Mutating a nanobody against a Burkholderiaceae DNA glycosylase

An aspartate on a short helix, with a glutamate right beside it, marks the acidic edge of this site, most of which lies across β-strands. The target is a 3-methyladenine DNA glycosylase/8-oxoguanine DNA glycosylase from Burkholderiaceae, possibly just one domain of it, and the binder is a 115-residue nanobody. All structures and binding effects described here were computed, not measured.

Target sequence: MSAVQRTDEVPEPAEDASATLELPFRAPYDWPRMLRFLAGRATPGVEAVEDGAWLRAIDFNGASGTLAVRRHARKRCLVAQIDGPVSRHAAALAAPLGRVFDIHANPAAIAGGLGADPWLGPLVTAAPGLRVPGAWSGF

Starting nanobody: EVQLVESGGGLVQTGDSLRLSCAASGSFFGLRDFAWFRQAPGKQRELVARVNFEGKTYYADFAKVRFTISRDTAKQTVYLQMSSLRPEDTAVYYCAVKLFGEYYWGQGTQVTVSS

This is the structural model for those sequences.
Amino acid sequence: MSAVQRTDEVPEPAEDASATLELPFRAPYDWPRMLRFLAGRATPGVEAVEDGAWLRAIDFNGASGTLAVRRHARKRCLVAQIDGPVSRHAAALAAPLGRVFDIHANPAAIAGGLGADPWLGPLVTAAPGLRVPGAWSGF
Amino acid sequence: EVQLVESGGGLVQTGDSLRLSCAASGSFFGLRDFAWFRQAPGKQRELVARVNFEGKTYYADFAKVRFTISRDTAKQTVYLQMSSLRPEDTAVYYCAVKLFGEYYWGQGTQVTVSS
């Protein structure tokens, strides 16, 4: 349930701005494992994992805000909610988010390529949808 | 899971001060935006004040002079300090947290200001 009542005065300030990005991926995607990786490396006070979502403070091109990412309940995409002045840069955040969450990986090609590797093949076969999280340095 | 528990409401007289508290649980406190809303009998719920994760505040015009929102990350608590209360401030006051573009509400605390 949501409700936001505005005052009868000026428009909402930029800190109330928001944007939503959908980040499509090819199934399968092991979102719980991705969250475990992120939780294990979370910087206290800057990022956190809770309730199926990853949250962090961001500063991009001099604009600040927060970013929350969760898996869509039905669609094959992640959903990124961007709040605050940084939301005006939402389009520019799509590529770094895609890298952080490895959304462009092709699980079938990975399985085909690495499945023949005597070292990695059994790991890939045992963990369908495994993704390699990218760095979020500098954000 | 975030839980919001408001306290500090009550019956006061015109001109009094009152501080409302909102205890918020969860590991996300320092990354969340919070707000106070109020709803008087027969009226729609209205924004009183907001505080973002960096401590920046925004106030409705009726609240700008008399009310102060603040947050204490160590105590995981959001406050609304109300001064010079008037009968028209009588309402249920709700703490709210913003996540995924939407506010989630506490159960509210009643503030009644008598003449």

Numbering runs sequentially along each chain and follows no antibody scheme. In the starting model, CDR1 laid Phe28 and Leu31 around the target's Leu55. CDR2 paired Arg50 and Lys56 with that helical aspartate and glutamate, Asp16 and Glu15, while CDR3 set Phe100 against the strands. Each mutant was made from the best design so far, the incumbent, and compared with it.

R50K, in CDR2, ranked about level with the starting design. Lysine formed the same salt bridge to the target's Asp16 as arginine had, so either positive group seemed to serve. Arg50 stayed.

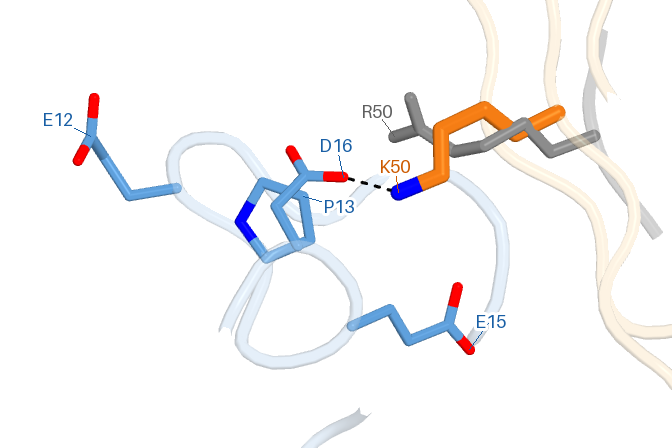
R50K is shown with the old side chain in gray, the new one in orange, and the target's Glu12, Pro13, Glu15 and Asp16 in blue. Dashes in these pictures mark polar contacts in a single prediction; the text follows the consensus of the predictions, so the two can differ.

F100K, in CDR3, was predicted to weaken binding and was dropped. The phenyl ring had rested against the target's Ala53, Ala68, Arg70 and Gln81, whereas the mutant could not be placed reliably. A flexible cation probably suits neither the alanine surface nor the neighboring arginine.

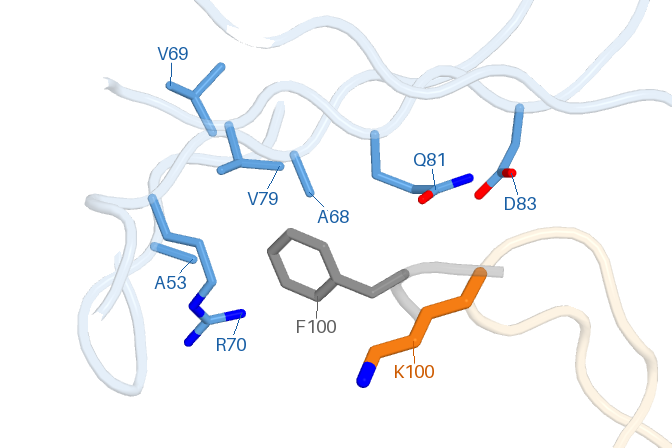
F100K is shown with target residues including Ala53, Ala68, Arg70 and Gln81.

R50D came out behind in the prediction. The model found no dependable arrangement for it, but a likely reason is that the salt bridge to the target's Asp16 gave way to repulsion between carboxylates.

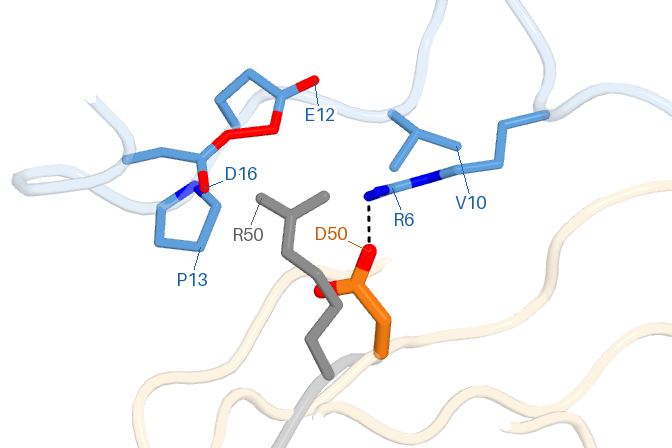
R50D appears with the target's Arg6, Val10, Glu12, Pro13 and Asp16.

R50Y left predicted binding about unchanged and was not adopted. Tyrosine gave up the salt bridge but lay against the target's Pro13 and Asp16, hydrogen-bonding to the latter. The binder also gained a hydrogen bond from Tyr58 to target Glu15 and a salt bridge from Lys98 to Asp16, which may have compensated.

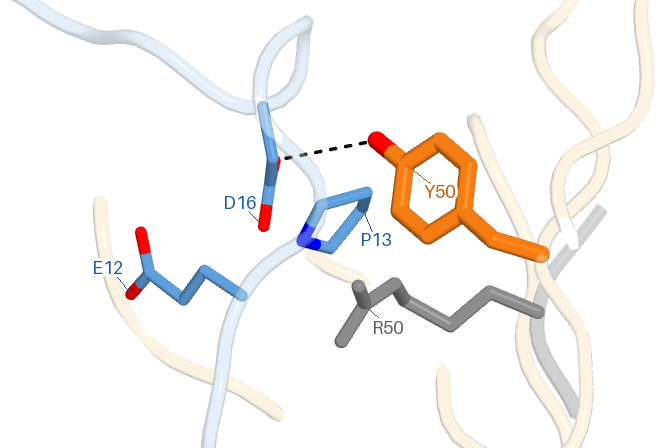
R50Y is drawn beside the target's Glu12, Pro13 and Asp16.

F100I underperformed in silico and gave no trustworthy bound structure. Isoleucine is hydrophobic but shorter and branched, suggesting that the target patch around Ala68 and Arg70 prefers the reach and flat face of a ring.

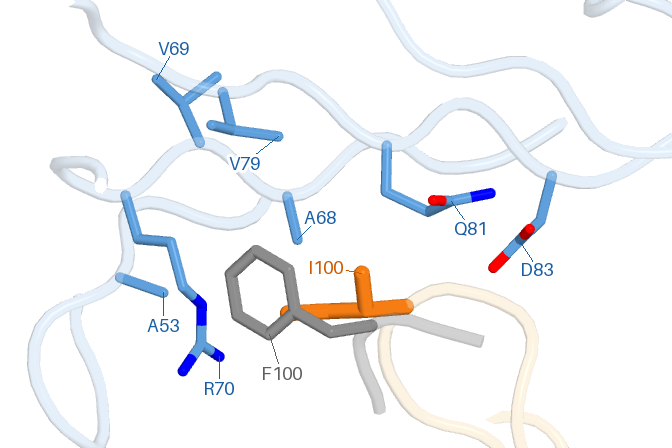
F100I is seen among target residues including Ala53, Ala68, Arg70 and Gln81.

L31T, in CDR1, ranked lower. Leucine had nestled among the target's Val46, Glu47, Leu55, Arg56 and Ala57. The mutant's placement was uncertain, but a smaller, polar threonine would presumably cover this largely nonpolar spot less well.

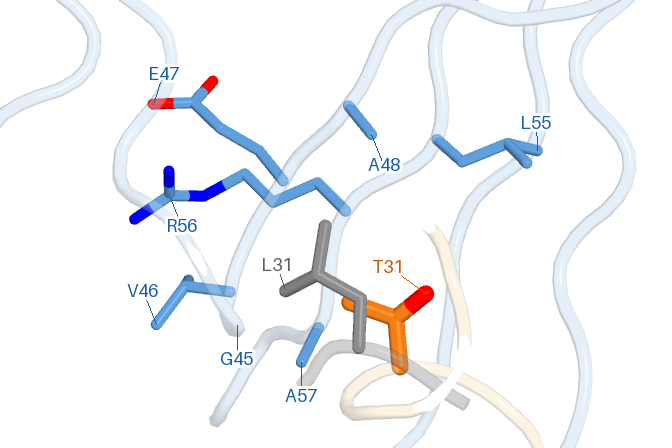
L31T is shown with target residues including Val46, Glu47, Leu55, Arg56 and Ala57.

K56R, in CDR2, made no appreciable difference to the ranking. Arginine preserved the salt bridge to the target's Glu15 and added packing against it as the nanobody shifted. The extra contact brought no evident benefit, and Lys56 remained.

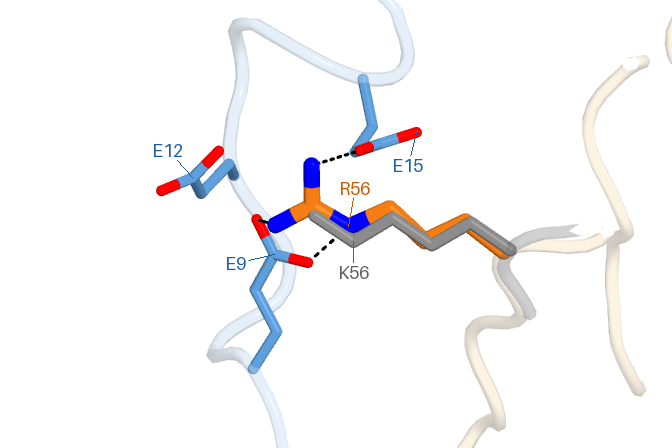
K56R appears beside the target's Glu9, Glu12 and Glu15.

G26L, in CDR1, was less likely to bind, by the model, so the starting design remained the incumbent. Glycine had only grazed the target's Glu50, and the mutant had no reliable placement, so the contacts do not explain the loss. The loop may need glycine's backbone freedom.

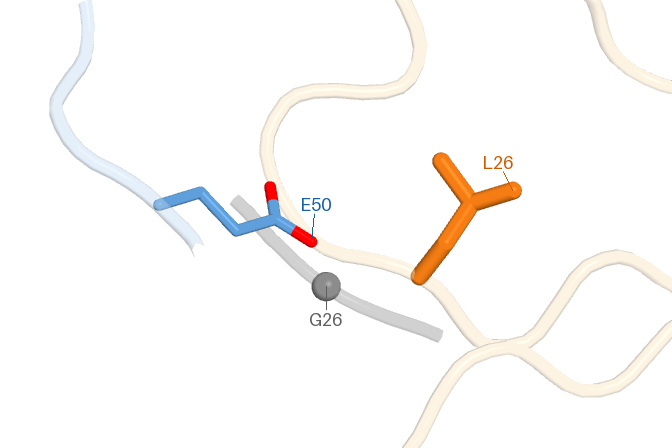
G26L is drawn with the target's Glu50.

F100W was predicted to strengthen binding and became the incumbent. The nanobody repositioned, with tryptophan keeping phenylalanine's contacts to the target's Ala53, Ala68, Arg70 and Gln81 and also reaching Val69. Alanines leave room for a broad ring, and the indole probably covered them more fully while lying along the arginine.

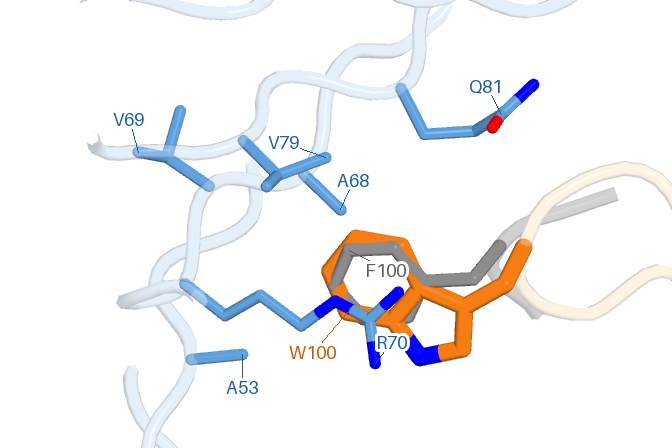
F100W is shown against the target's Ala53, Ala68, Val69, Arg70, Val79 and Gln81.

Y103N, in CDR3, ranked alongside the new incumbent and was not kept. Tyrosine had leaned on the target's Asp16 and hydrogen-bonded to it. Asparagine made no lasting contact, and the binder's Lys98 lost its hydrogen bond to the Asp16 backbone. The contacts do not reveal why these losses were tolerated.

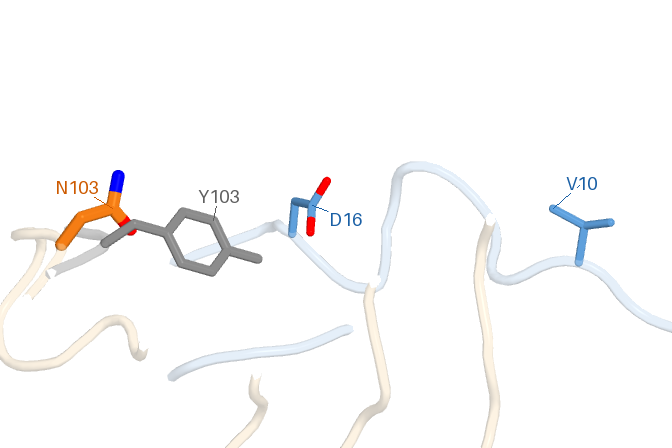
Y103N appears with the target's Val10 and Asp16.

Y58L, in CDR2, was roughly neutral in the prediction, and Tyr58 stayed. Both side chains rested on the target's Pro13, a contact that apparently needs only some nonpolar surface.

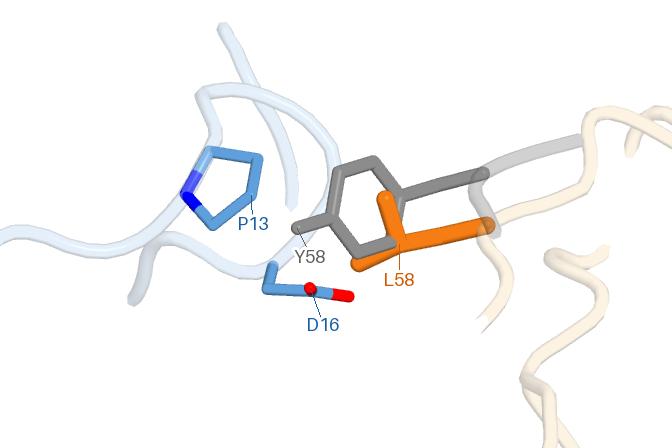
Y58L is seen beside the target's Pro13 and Asp16.

D33N, in CDR1, outperformed the incumbent in silico and was carried forward with Trp100. Aspartate had brushed the target's Glu15, while asparagine lightly touched Thr66 and Asp83, and the binder's Asn52 gained a hydrogen bond to Glu15. With so little direct contact, the benefit plausibly came from that bond and from removing a negative charge near the target's carboxylates.

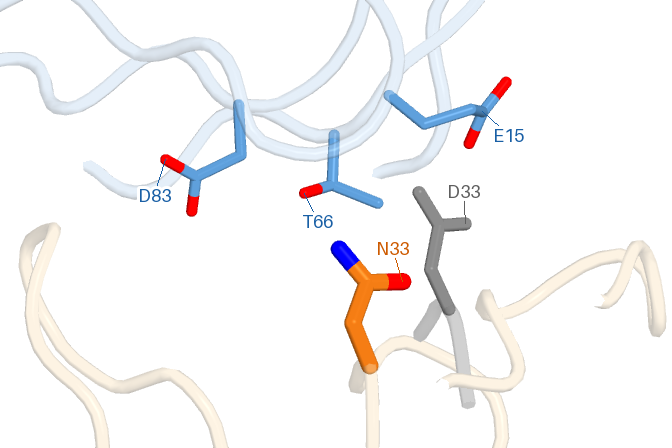
D33N is drawn with the target's Glu15, Thr66 and Asp83.

W100F, restoring the original ring, came out far behind in the prediction. Phenylalanine touched the same target residues as tryptophan, but the nanobody moved. Its Asn52 lost the hydrogen bond to target Glu15, and its Lys98 lost both the salt bridge and the backbone hydrogen bond to Asp16. Tryptophan, which stayed, may seat the binder so that these polar contacts can form.

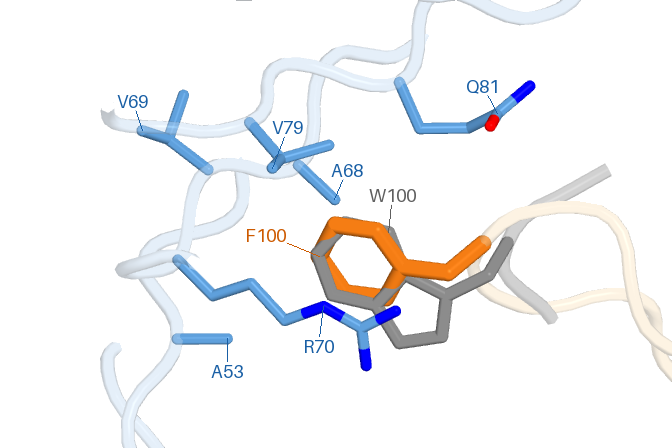
W100F is shown against the target's Ala53, Ala68, Val69, Arg70, Val79 and Gln81.

L31F ranked far lower. The ring kept the target's Val46 and Ala57 and reached Gly45, but lost Glu47, Leu55 and Arg56. In the shifted complex, the binder's Phe28 traded target Val49 and Glu50 for Arg56, and its Arg50 picked up target Pro13. Taken with threonine, this suggests a spot sized for leucine.

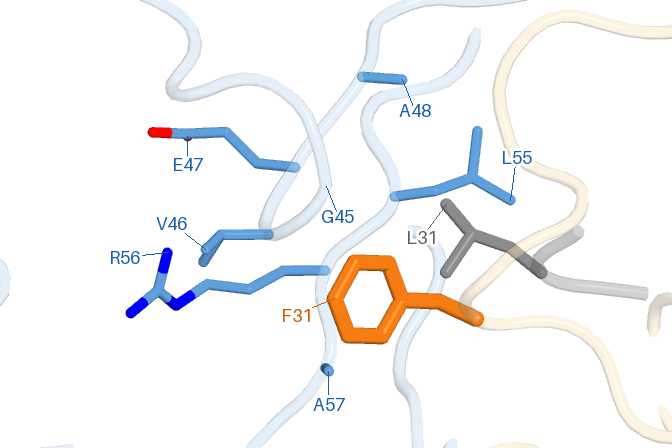
L31F appears among target residues including Gly45, Val46, Leu55 and Ala57.

K98Y, in CDR3, was predicted to weaken binding greatly. Lysine had held the target's Asp16 through a salt bridge and a hydrogen bond to its backbone. Tyrosine lay against target Asp83 instead, the nanobody shifted, and its Asn52 lost the bond to Glu15. A neutral ring seemed a poor substitute for a charged tether to the helix.

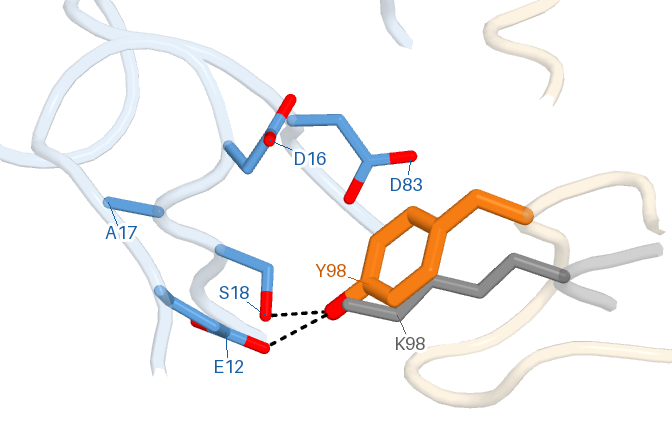
K98Y is drawn with the target's Glu12, Asp16, Ala17, Ser18 and Asp83.

K56T underperformed in silico. In this incumbent, lysine lay along the target's Glu15, whereas threonine found no consistent partner. Since arginine had been tolerated, length and positive charge probably both help here.

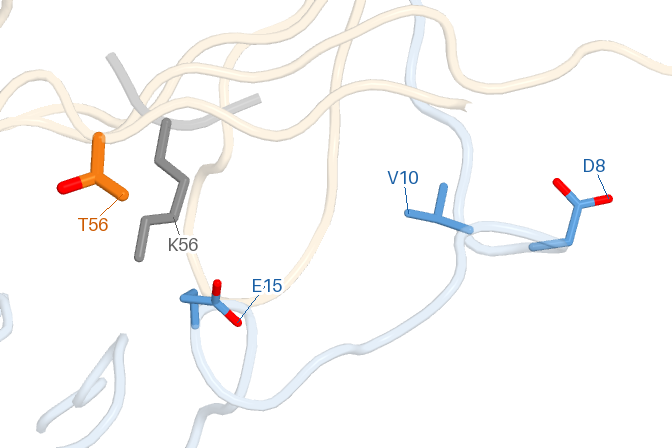
K56T is seen with the target's Asp8, Val10 and Glu15.

R50N was less likely to bind, by the model, and the incumbent stood. Arginine had pressed against the target's Asp16, but asparagine only skimmed Pro13 and Asp16, and the binder's Phe28 lost target Val49 as the complex rearranged. Lysine and tyrosine had been tolerated where aspartate and asparagine were not, which points to reach more than positive charge.

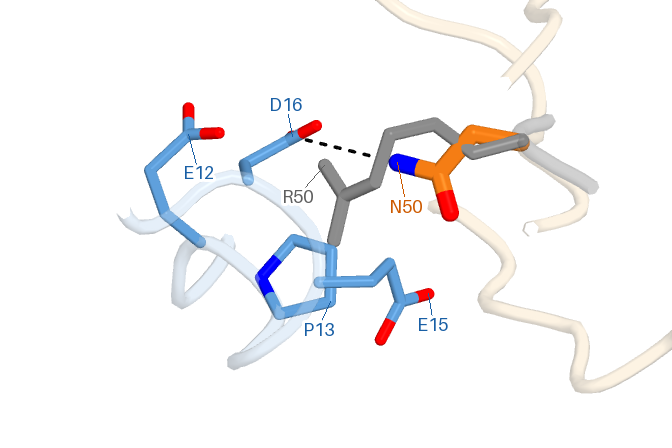
R50N appears beside the target's Glu12, Pro13, Glu15 and Asp16.

F28S, in CDR1, came out ahead in the prediction and was kept. Phenylalanine had covered the target's Ala48, Val49, Glu50 and Leu55. Serine gave up that packing, retained the backbone hydrogen bond to Glu50 and added a side-chain one. The nanobody shifted, and its Arg32 gained a salt bridge to the same glutamate. Polar partners apparently suited Glu50 better than a ring did.

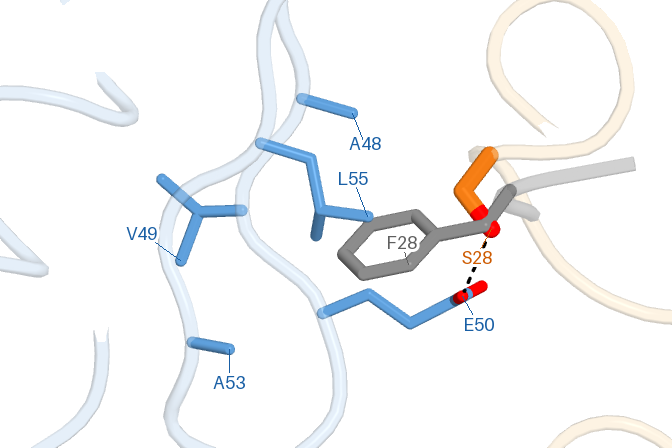
F28S is shown with the target's Ala48, Val49, Glu50, Ala53 and Leu55.

The best design overall carried F28S, D33N and F100W. It ranked far higher than the starting nanobody, and its interface was predicted with moderate confidence.

Final nanobody: EVQLVESGGGLVQTGDSLRLSCAASGSSFGLRNFAWFRQAPGKQRELVARVNFEGKTYYADFAKVRFTISRDTAKQTVYLQMSSLRPEDTAVYYCAVKLWGEYYWGQGTQVTVSS

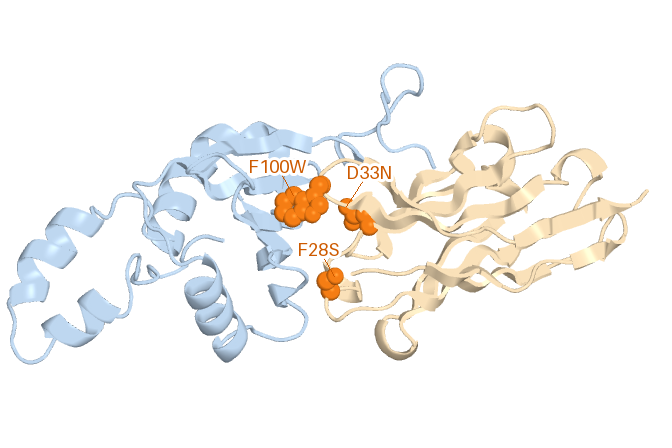
The whole final complex is shown with the target in pale blue, the binder in pale orange, and the side chains changed by F28S, D33N and F100W as orange spheres.

The predictions favor a binder with well-fitted nonpolar anchors on the strands: tryptophan at 100 over the target's Ala53, Ala68 and Arg70, and leucine at 31 among its Val46, Leu55 and Ala57. Around these, they favor polar or positive partners for the target's acids, with the binder's Lys98 on Asp16, its Ser28 and Arg32 on Glu50, and a neutral asparagine at 33. Binder position 50 appears to need a long side chain able to donate a hydrogen bond, and 56 a long, positive one, while 58 and 103 tolerated the substitutions tried. The predictions argue against a smaller or nonaromatic residue at 100, a small polar or bulky aromatic one at 31, acids at 33 or 50, short side chains at 50 or 56, bulk at 26, and trading away the charge at 98.